A nanobody against a DUF493 domain-containing protein

The starting design is a 126-residue nanobody that sits with its CDR2 and CDR3 loops against a loop and the neighboring strands of a DUF493 domain-containing protein from Desulfovibrionaceae.

Target: MLTDQALESLRKKLEECHEWPCRYMFKFIVPQEQSHQLCAVLDMMPACERASSSGKYVSITIEEKMSSPDEVVMIYQKASTVPGVLAL

Starting nanobody: DVQLVESGGGLVQAGGSLRVSCAASGRTSSINAVGWFRQAPGKEREFVAAIMWSGDLGYYADSVKGRFTISRDSAKNTVYLQMNSLKPEDTAVYYCAAPDKRRYYSYRDAEDYAYWGQGTQVTVSS

Structure prediction before any mutation:
Amino acid sequence: MLTDQALESLRKKLEECHEWPCRYMFKFIVPQEQSHQLCAVLDMMPACERASSSGKYVSITIEEKMSSPDEVVMIYQKASTVPGVLAL
Amino acid sequence: DVQLVESGGGLVQAGGSLRVSCAASGRTSSINAVGWFRQAPGKEREFVAAIMWSGDLGYYADSVKGRFTISRDSAKNTVYLQMNSLKPEDTAVYYCAAPDKRRYYSYRDAEDYAYWGQGTQVTVSS
Repeated sequence: MLTDQALESLRKKLEECHEWPCRYMFKFIVPQEQSHQLCAVLDMMPACERASSSGKYVSITIEEKMSSPDEVVMIYQKASTVPGVLAL
Repeated sequence: DVQLVESGGGLVQAGGSLRVSCAASGRTSSINAVGWFRQAPGKEREFVAAIMWSGDLGYYADSVKGRFTISRDSAKNTVYLQMNSLKPEDTAVYYCAAPDKRRYYSYRDAEDYAYWGQGTQVTVSS
């Protein structure tokens, strides 16, 4: 699980480095069997999906308008509930 | 290019149901998703629902969740929008659209869609 400290550090960097609202790009690596669950948990449709050469993992790219750093942090928190997800 | 043709619109009483269809033809390998949008008179075009061309998971606007179901028939290159429990505020021209898969896009944003159908009128009377 992501720590509160790591999330707060991310939130501060988002405030410093972005203007809001903005189009934010999420990139996740997830086991192939969990990709449907990731999209369902986030309620977000991928703009791009790409399987690894072995087929064991899927790279999922989502681009969405985000209104604030808090909204982005919430998406990472939701994603972290999916087994095996790695945020890039 | 891709051509999208809607059908199935009409007049229905509140509480009723209607299914609209979006048939895709041409270079369908150029798209990876289909979305439905609607536009009522005097309002901006708004997102209704979307589905990945190869997926079964539908994505919905909050105003239609639980009432509308998007689905696809890949053998027919057709996407359906089943609209149940219709309300007068659902009255609009319904458009199907598809993004160009070679670009990243936000599926809720109409301006990110490259291909559009002609629209089909749905009218819900009270």

Residues are numbered sequentially along each chain. The nanobody's A33, A50, M52, Y59, Y105 and Y107 gather around M45 in the target's D43–P46 loop. To one side, CDR2 reaches a target helix; to the other, CDR3 lies across the strands, where its acidic residues meet target R23 and K65.

Every structure here is a prediction, and every statement about binding is inferred from those models, with nothing measured. Each variant mutates the nanobody and is compared with the baseline, the best design up to that point.

1. L57A shortens a CDR2 leucine that rests against H36, C39 and A40 of the target helix. The variant is predicted to bind worse, and the model cannot place it reliably. A lone methyl group probably leaves this patch uncovered.

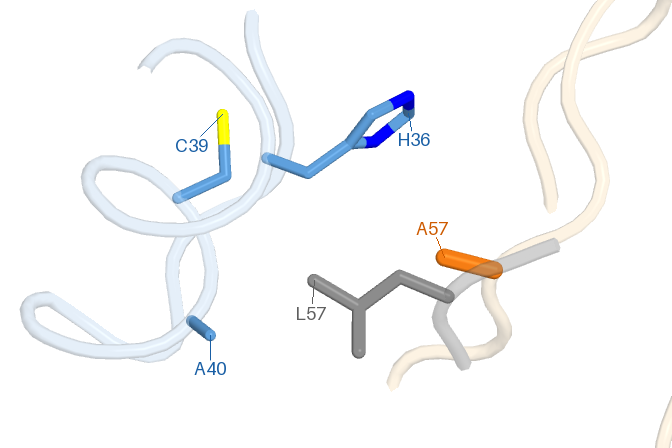
L57A beside target H36, C39 and A40, with the old side chain in gray, the new one in orange and target residues in blue. Only one of the repeated predictions is pictured each time, with dashes for its possible hydrogen bonds; the discussion ignores those that don't recur across predictions.

2. I51R puts a long, charged side chain at a CDR2 position that only grazes target M45. Predicted binding is essentially unchanged. The arginine also just brushes M45, while the nanobody's A33 loses its contact with that residue. The charge appears to find no partner, and the baseline stays.

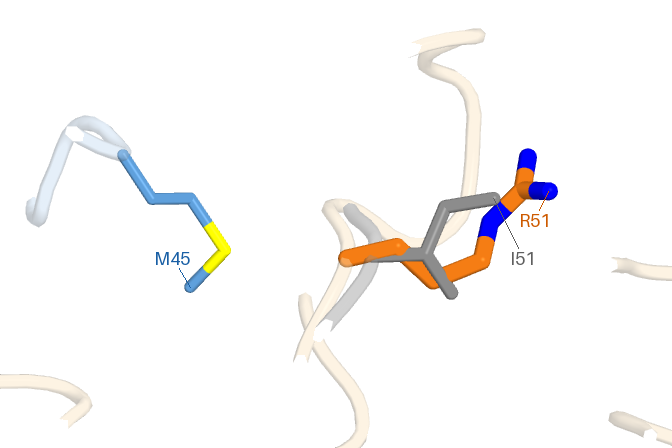
I51R near target M45.

3. I51D and L57T introduce polar groups at the edge of target M45 and against the target helix, respectively. The pair comes out far behind in the prediction, with no dependable pose. Either the new charge or the loss of leucine's nonpolar surface could be responsible.

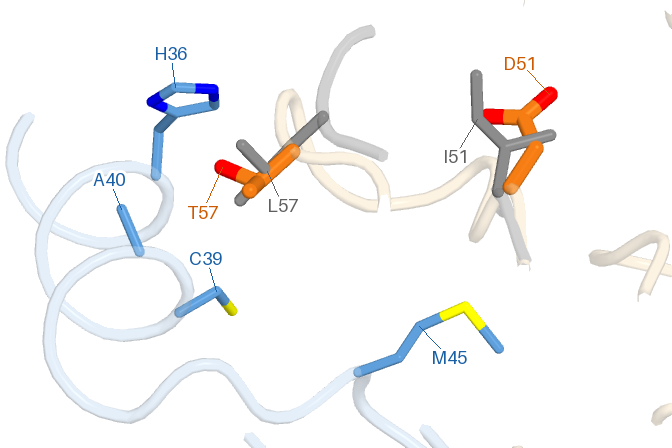
L57T and I51D laid onto the baseline pose, with target H36, C39, A40 and M45.

4. M52V shortens the methionine lying against target M45 and P46, while E111W replaces a CDR3 glutamate paired with target K65. Together they are predicted to diminish binding sharply, and the docking becomes uncertain. Valine may lack the reach and tryptophan cannot form the salt bridge, but their effects are not separable.

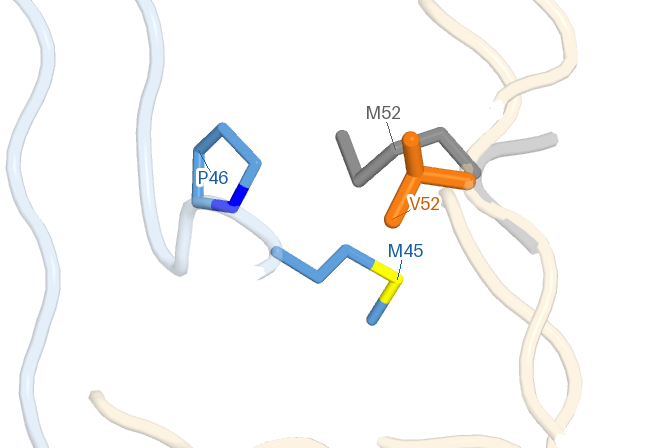
M52V laid onto the baseline pose, with target M45 and P46.

5. L57Y swaps the leucine on target H36, C39 and A40 for an aromatic ring. This is computed to be unfavorable, and no trustworthy arrangement emerges. Since alanine also falls behind, the helix seems to suit leucine's intermediate size and shape.

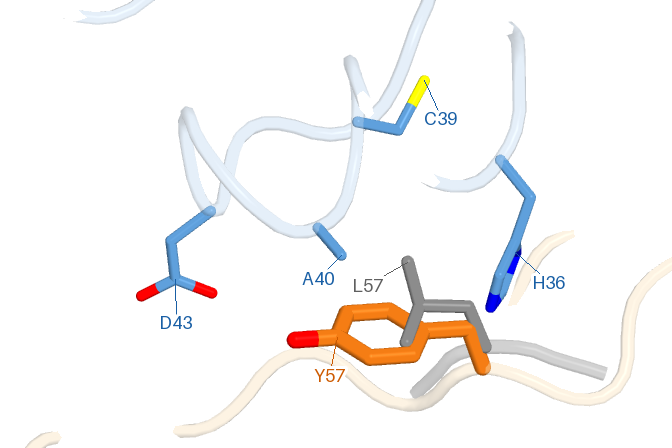
L57Y with target H36, C39, A40 and D43.

6. A50V enlarges an alanine that contacts target M45, and R108H replaces a CDR3 arginine at the fringe of target D43 and E64. The variant is predicted to bind much worse and has no well-defined pose. Valine might crowd M45, or histidine might give up a useful positive charge near the two acids.

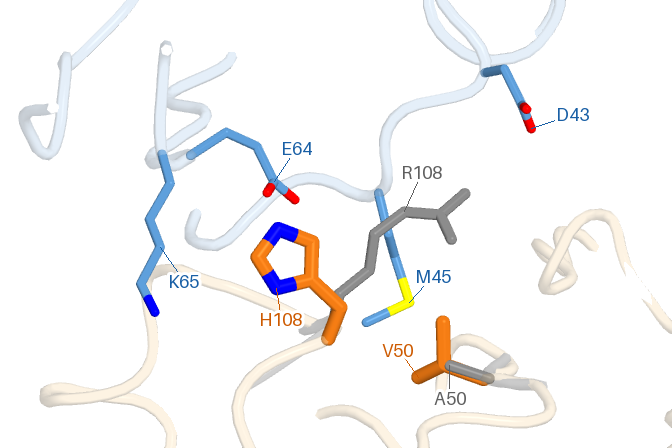
A50V and R108H laid onto the baseline pose, with target D43, M45, E64 and K65.

7. Y59V removes the CDR2 ring that lies along target D43, M44 and M45. The prediction puts this variant far behind, without a reliable placement. A short, branched side chain presumably cannot span three loop residues as tyrosine does.

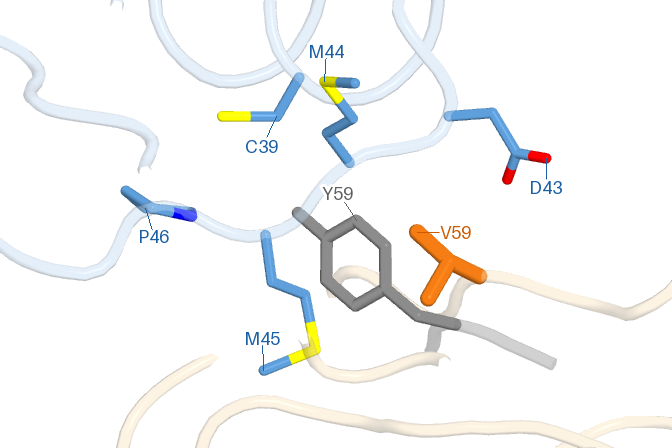
Y59V with target C39 and D43 through P46.

8. I51V trims the residue that skims target M45, and M52E puts an acid in place of the methionine against target M45 and P46. The combination is computed to be strongly unfavorable, leaving the pose unresolved. A carboxylate may sit poorly by this nonpolar patch and the nearby target E49, though I51V could contribute too.

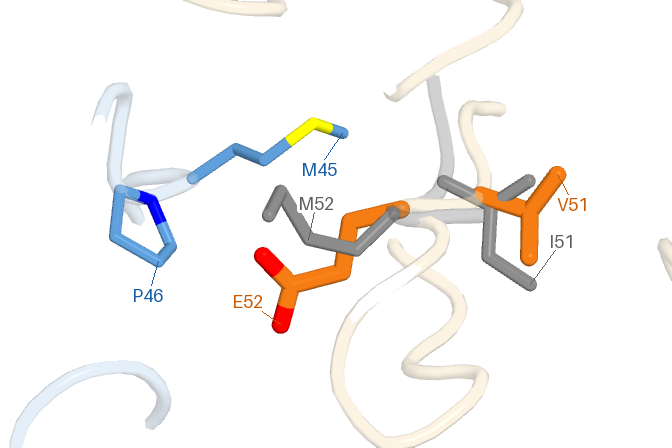
M52E and I51V with target M45 and P46.

9. D109P replaces the CDR3 aspartate that forms salt bridges with target R23 and K65 and also leans against the lysine. It is predicted to diminish binding greatly, and the model settles on no convincing complex. Proline removes the charge, but it also restricts the backbone and may distort CDR3.

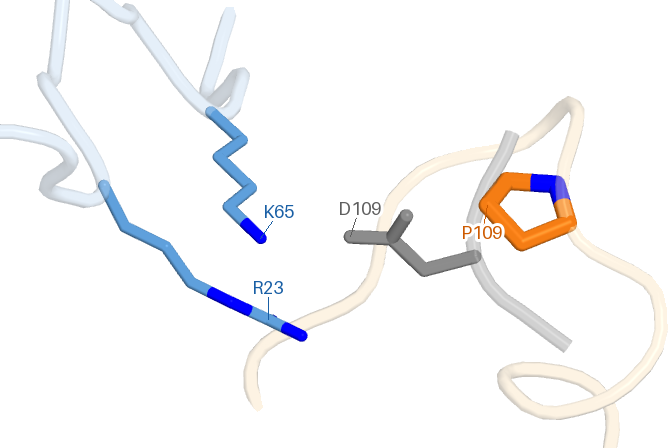
D109P with target R23 and K65.

10. I51L reshapes the side chain at the margin of target M45, and L57F places a ring where leucine meets the target helix. The variant comes out far behind in the prediction and cannot be docked with confidence. Poor accommodation of a ring at 57 would agree with L57Y, but the effect of I51L is unknown.

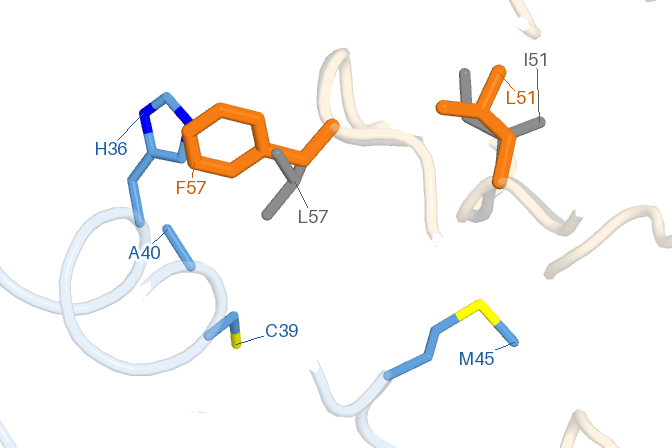
L57F and I51L with target H36, C39, A40 and M45.

11. Y59S removes the ring along target D43 to M45, while D109K reverses the charge facing target R23 and K65. This pair is predicted to bind worse, with an uncertain pose. Lost packing and charge repulsion are both plausible, although neither explains why the drop is smaller than for Y59V alone.

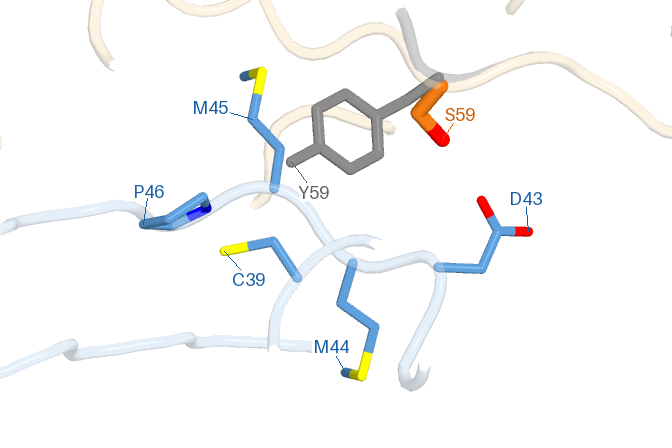
Y59S laid onto the baseline pose, with target C39 and D43 through P46.

12. Y59F keeps the ring against target D43, M44 and M45 and deletes only its hydroxyl. The mutation is computed to be unfavorable, though less so than valine, and its placement is unreliable. The hydroxyl evidently matters to the model, yet the starting contacts show no hydrogen bond to the target that would explain this.

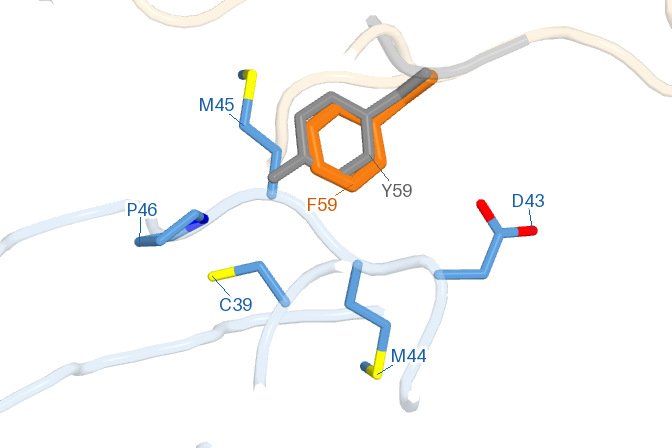
Y59F with target C39 and D43 through P46.

13. M52R exchanges the methionine on target M45 and P46 for arginine. The variant is predicted to bind better. R52 keeps both contacts, hydrogen-bonds to the backbone of target P46, and reaches target E49 to form a salt bridge. Its aliphatic stem probably stands in for methionine while its charged tip adds polar partners, a combination neither valine nor glutamate offers. This becomes the baseline.

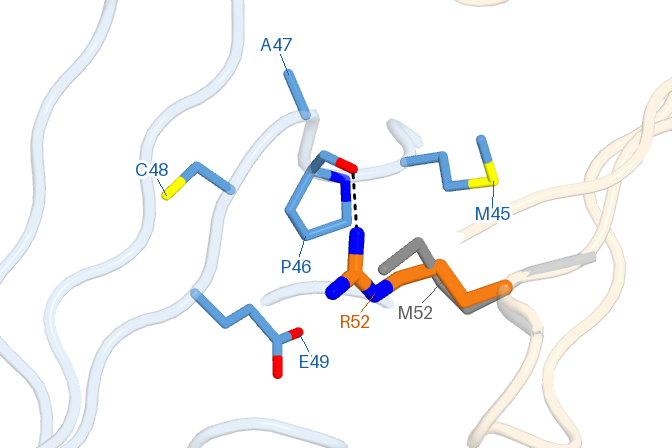
M52R with target M45 through E49.

14. D109L puts a nonpolar side chain in place of the aspartate paired with target R23 and K65. It is predicted to boost binding and is carried forward with M52R. L109 makes only glancing contact with those two residues, so the contacts do not explain the gain. The salt bridges appear dispensable, at least with R52 present, which suggests that proline's trouble lay in the backbone.

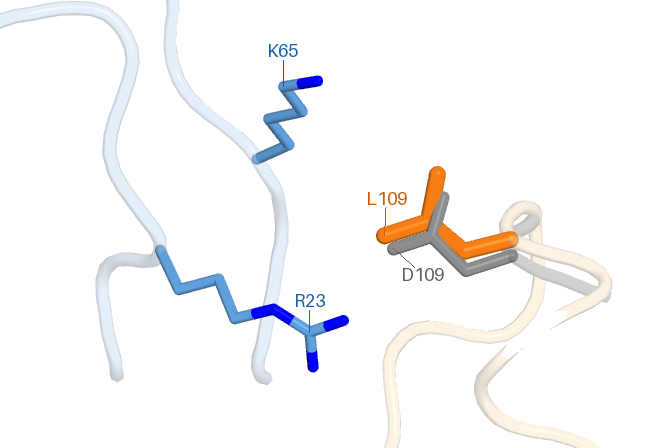
D109L with target R23 and K65.

15. Y104I replaces a CDR3 tyrosine resting on target M25, C48 and T61, and S106T adds a methyl to a serine that now hydrogen-bonds to the backbone of target E63. The pair comes out ahead in the prediction. I104 contacts target M25 and E63, while T106 hydrogen-bonds to E63 and fits against both it and target E64. Elsewhere, the nanobody's R108 gains a salt bridge with target E64, and its E111 gains one with target R23. CDR3 seems to seat better on the strands, though neither mutation can be credited alone. Both join the baseline.

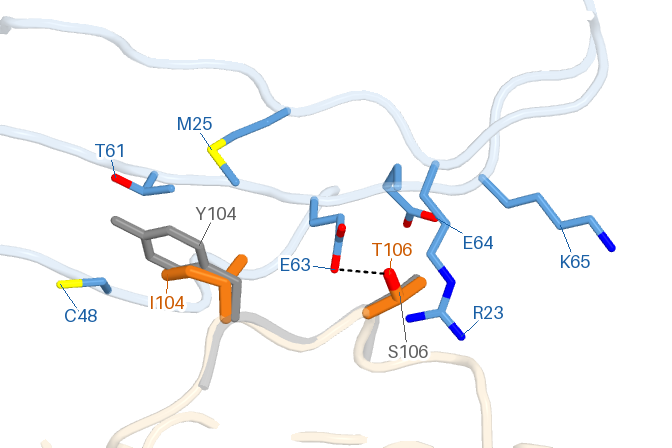
Y104I and S106T with target R23, M25, C48, T61, E63, E64 and K65.

16. Y107L replaces a CDR3 tyrosine that hydrogen-bonds to the backbone of target D43 and lies against target M44 and M45. The variant is predicted to bind much worse, and no credible pose remains. Leucine offers neither the hydroxyl nor the broad ring, so it probably gives up both polar anchoring and packing.

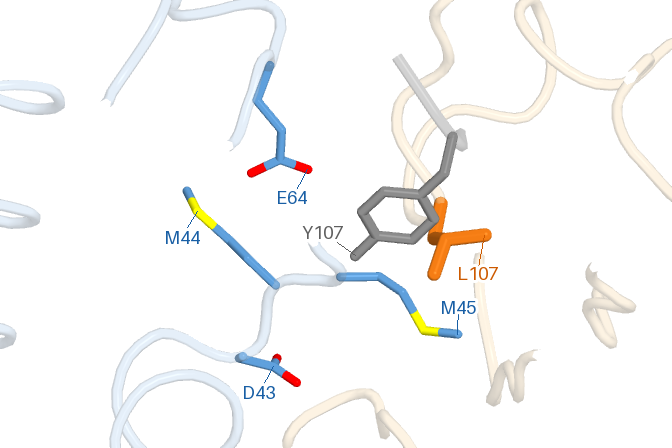
Y107L with target D43, M44, M45 and E64.

17. I51F introduces a ring at the position that lightly touches target M45. This is computed to be highly unfavorable, and the complex is poorly defined. The contacts offer no explanation. Since flexible arginine was tolerated, a rigid ring may disturb the nanobody's own packing beneath CDR2.

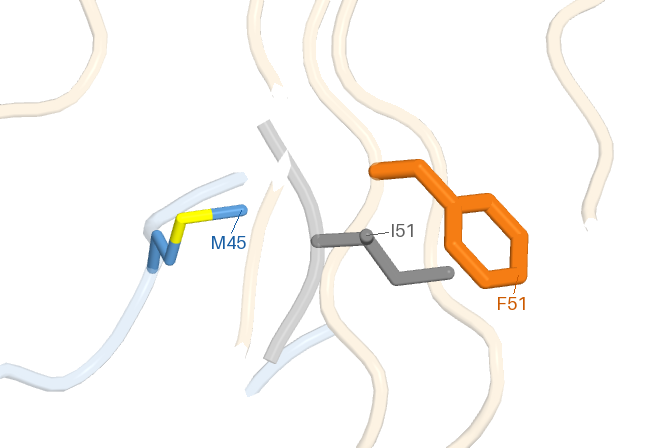
I51F near target M45.

The best design overall is variant 15, which carries M52R, Y104I, S106T and D109L. It is predicted to bind far better than the starting design, and its interface is modelled with confidence.

Final nanobody: DVQLVESGGGLVQAGGSLRVSCAASGRTSSINAVGWFRQAPGKEREFVAAIRWSGDLGYYADSVKGRFTISRDSAKNTVYLQMNSLKPEDTAVYYCAAPDKRRIYTYRLAEDYAYWGQGTQVTVSS

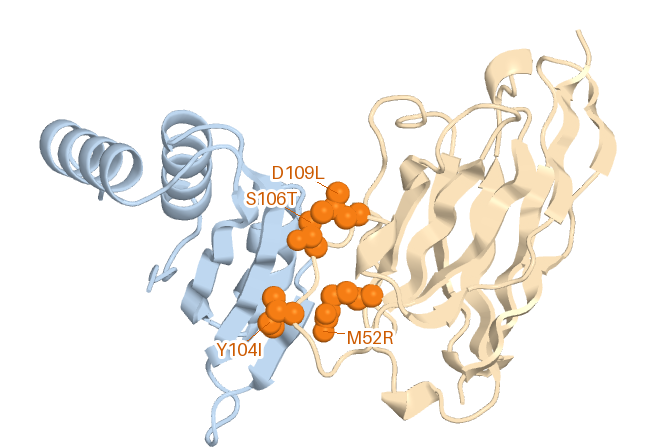
The final complex, with the target in pale blue, the nanobody in pale orange and the mutated side chains as orange spheres.

The predictions favor a binder that closely surrounds the target's D43–P46 loop, especially M45. On the nanobody, that means tyrosines at 59 and 107, leucine at 57 against the target helix, and arginine at 52, which covers target M45 and P46 while reaching target E49. The nanobody's A33 and A50 also contact M45, its N32 hydrogen-bonds to the backbone of target A47, and its framework K65 pairs with target D43, though none of these was tested alone.

Over the strands, the models favor isoleucine at 104 together with threonine at 106, with the nanobody's R108 paired to target E64 and its E111 and D112 to target R23. D112 also lies near target E63, a possible repulsion that remains unexplored. Position 109 does better with leucine than with aspartate, so a modelled salt bridge is not always worth keeping.

The predictions argue against replacing either loop-binding tyrosine with an aliphatic residue, removing the hydroxyl at 59, putting alanine or an aromatic ring at 57, and introducing proline at 109 or phenylalanine at 51.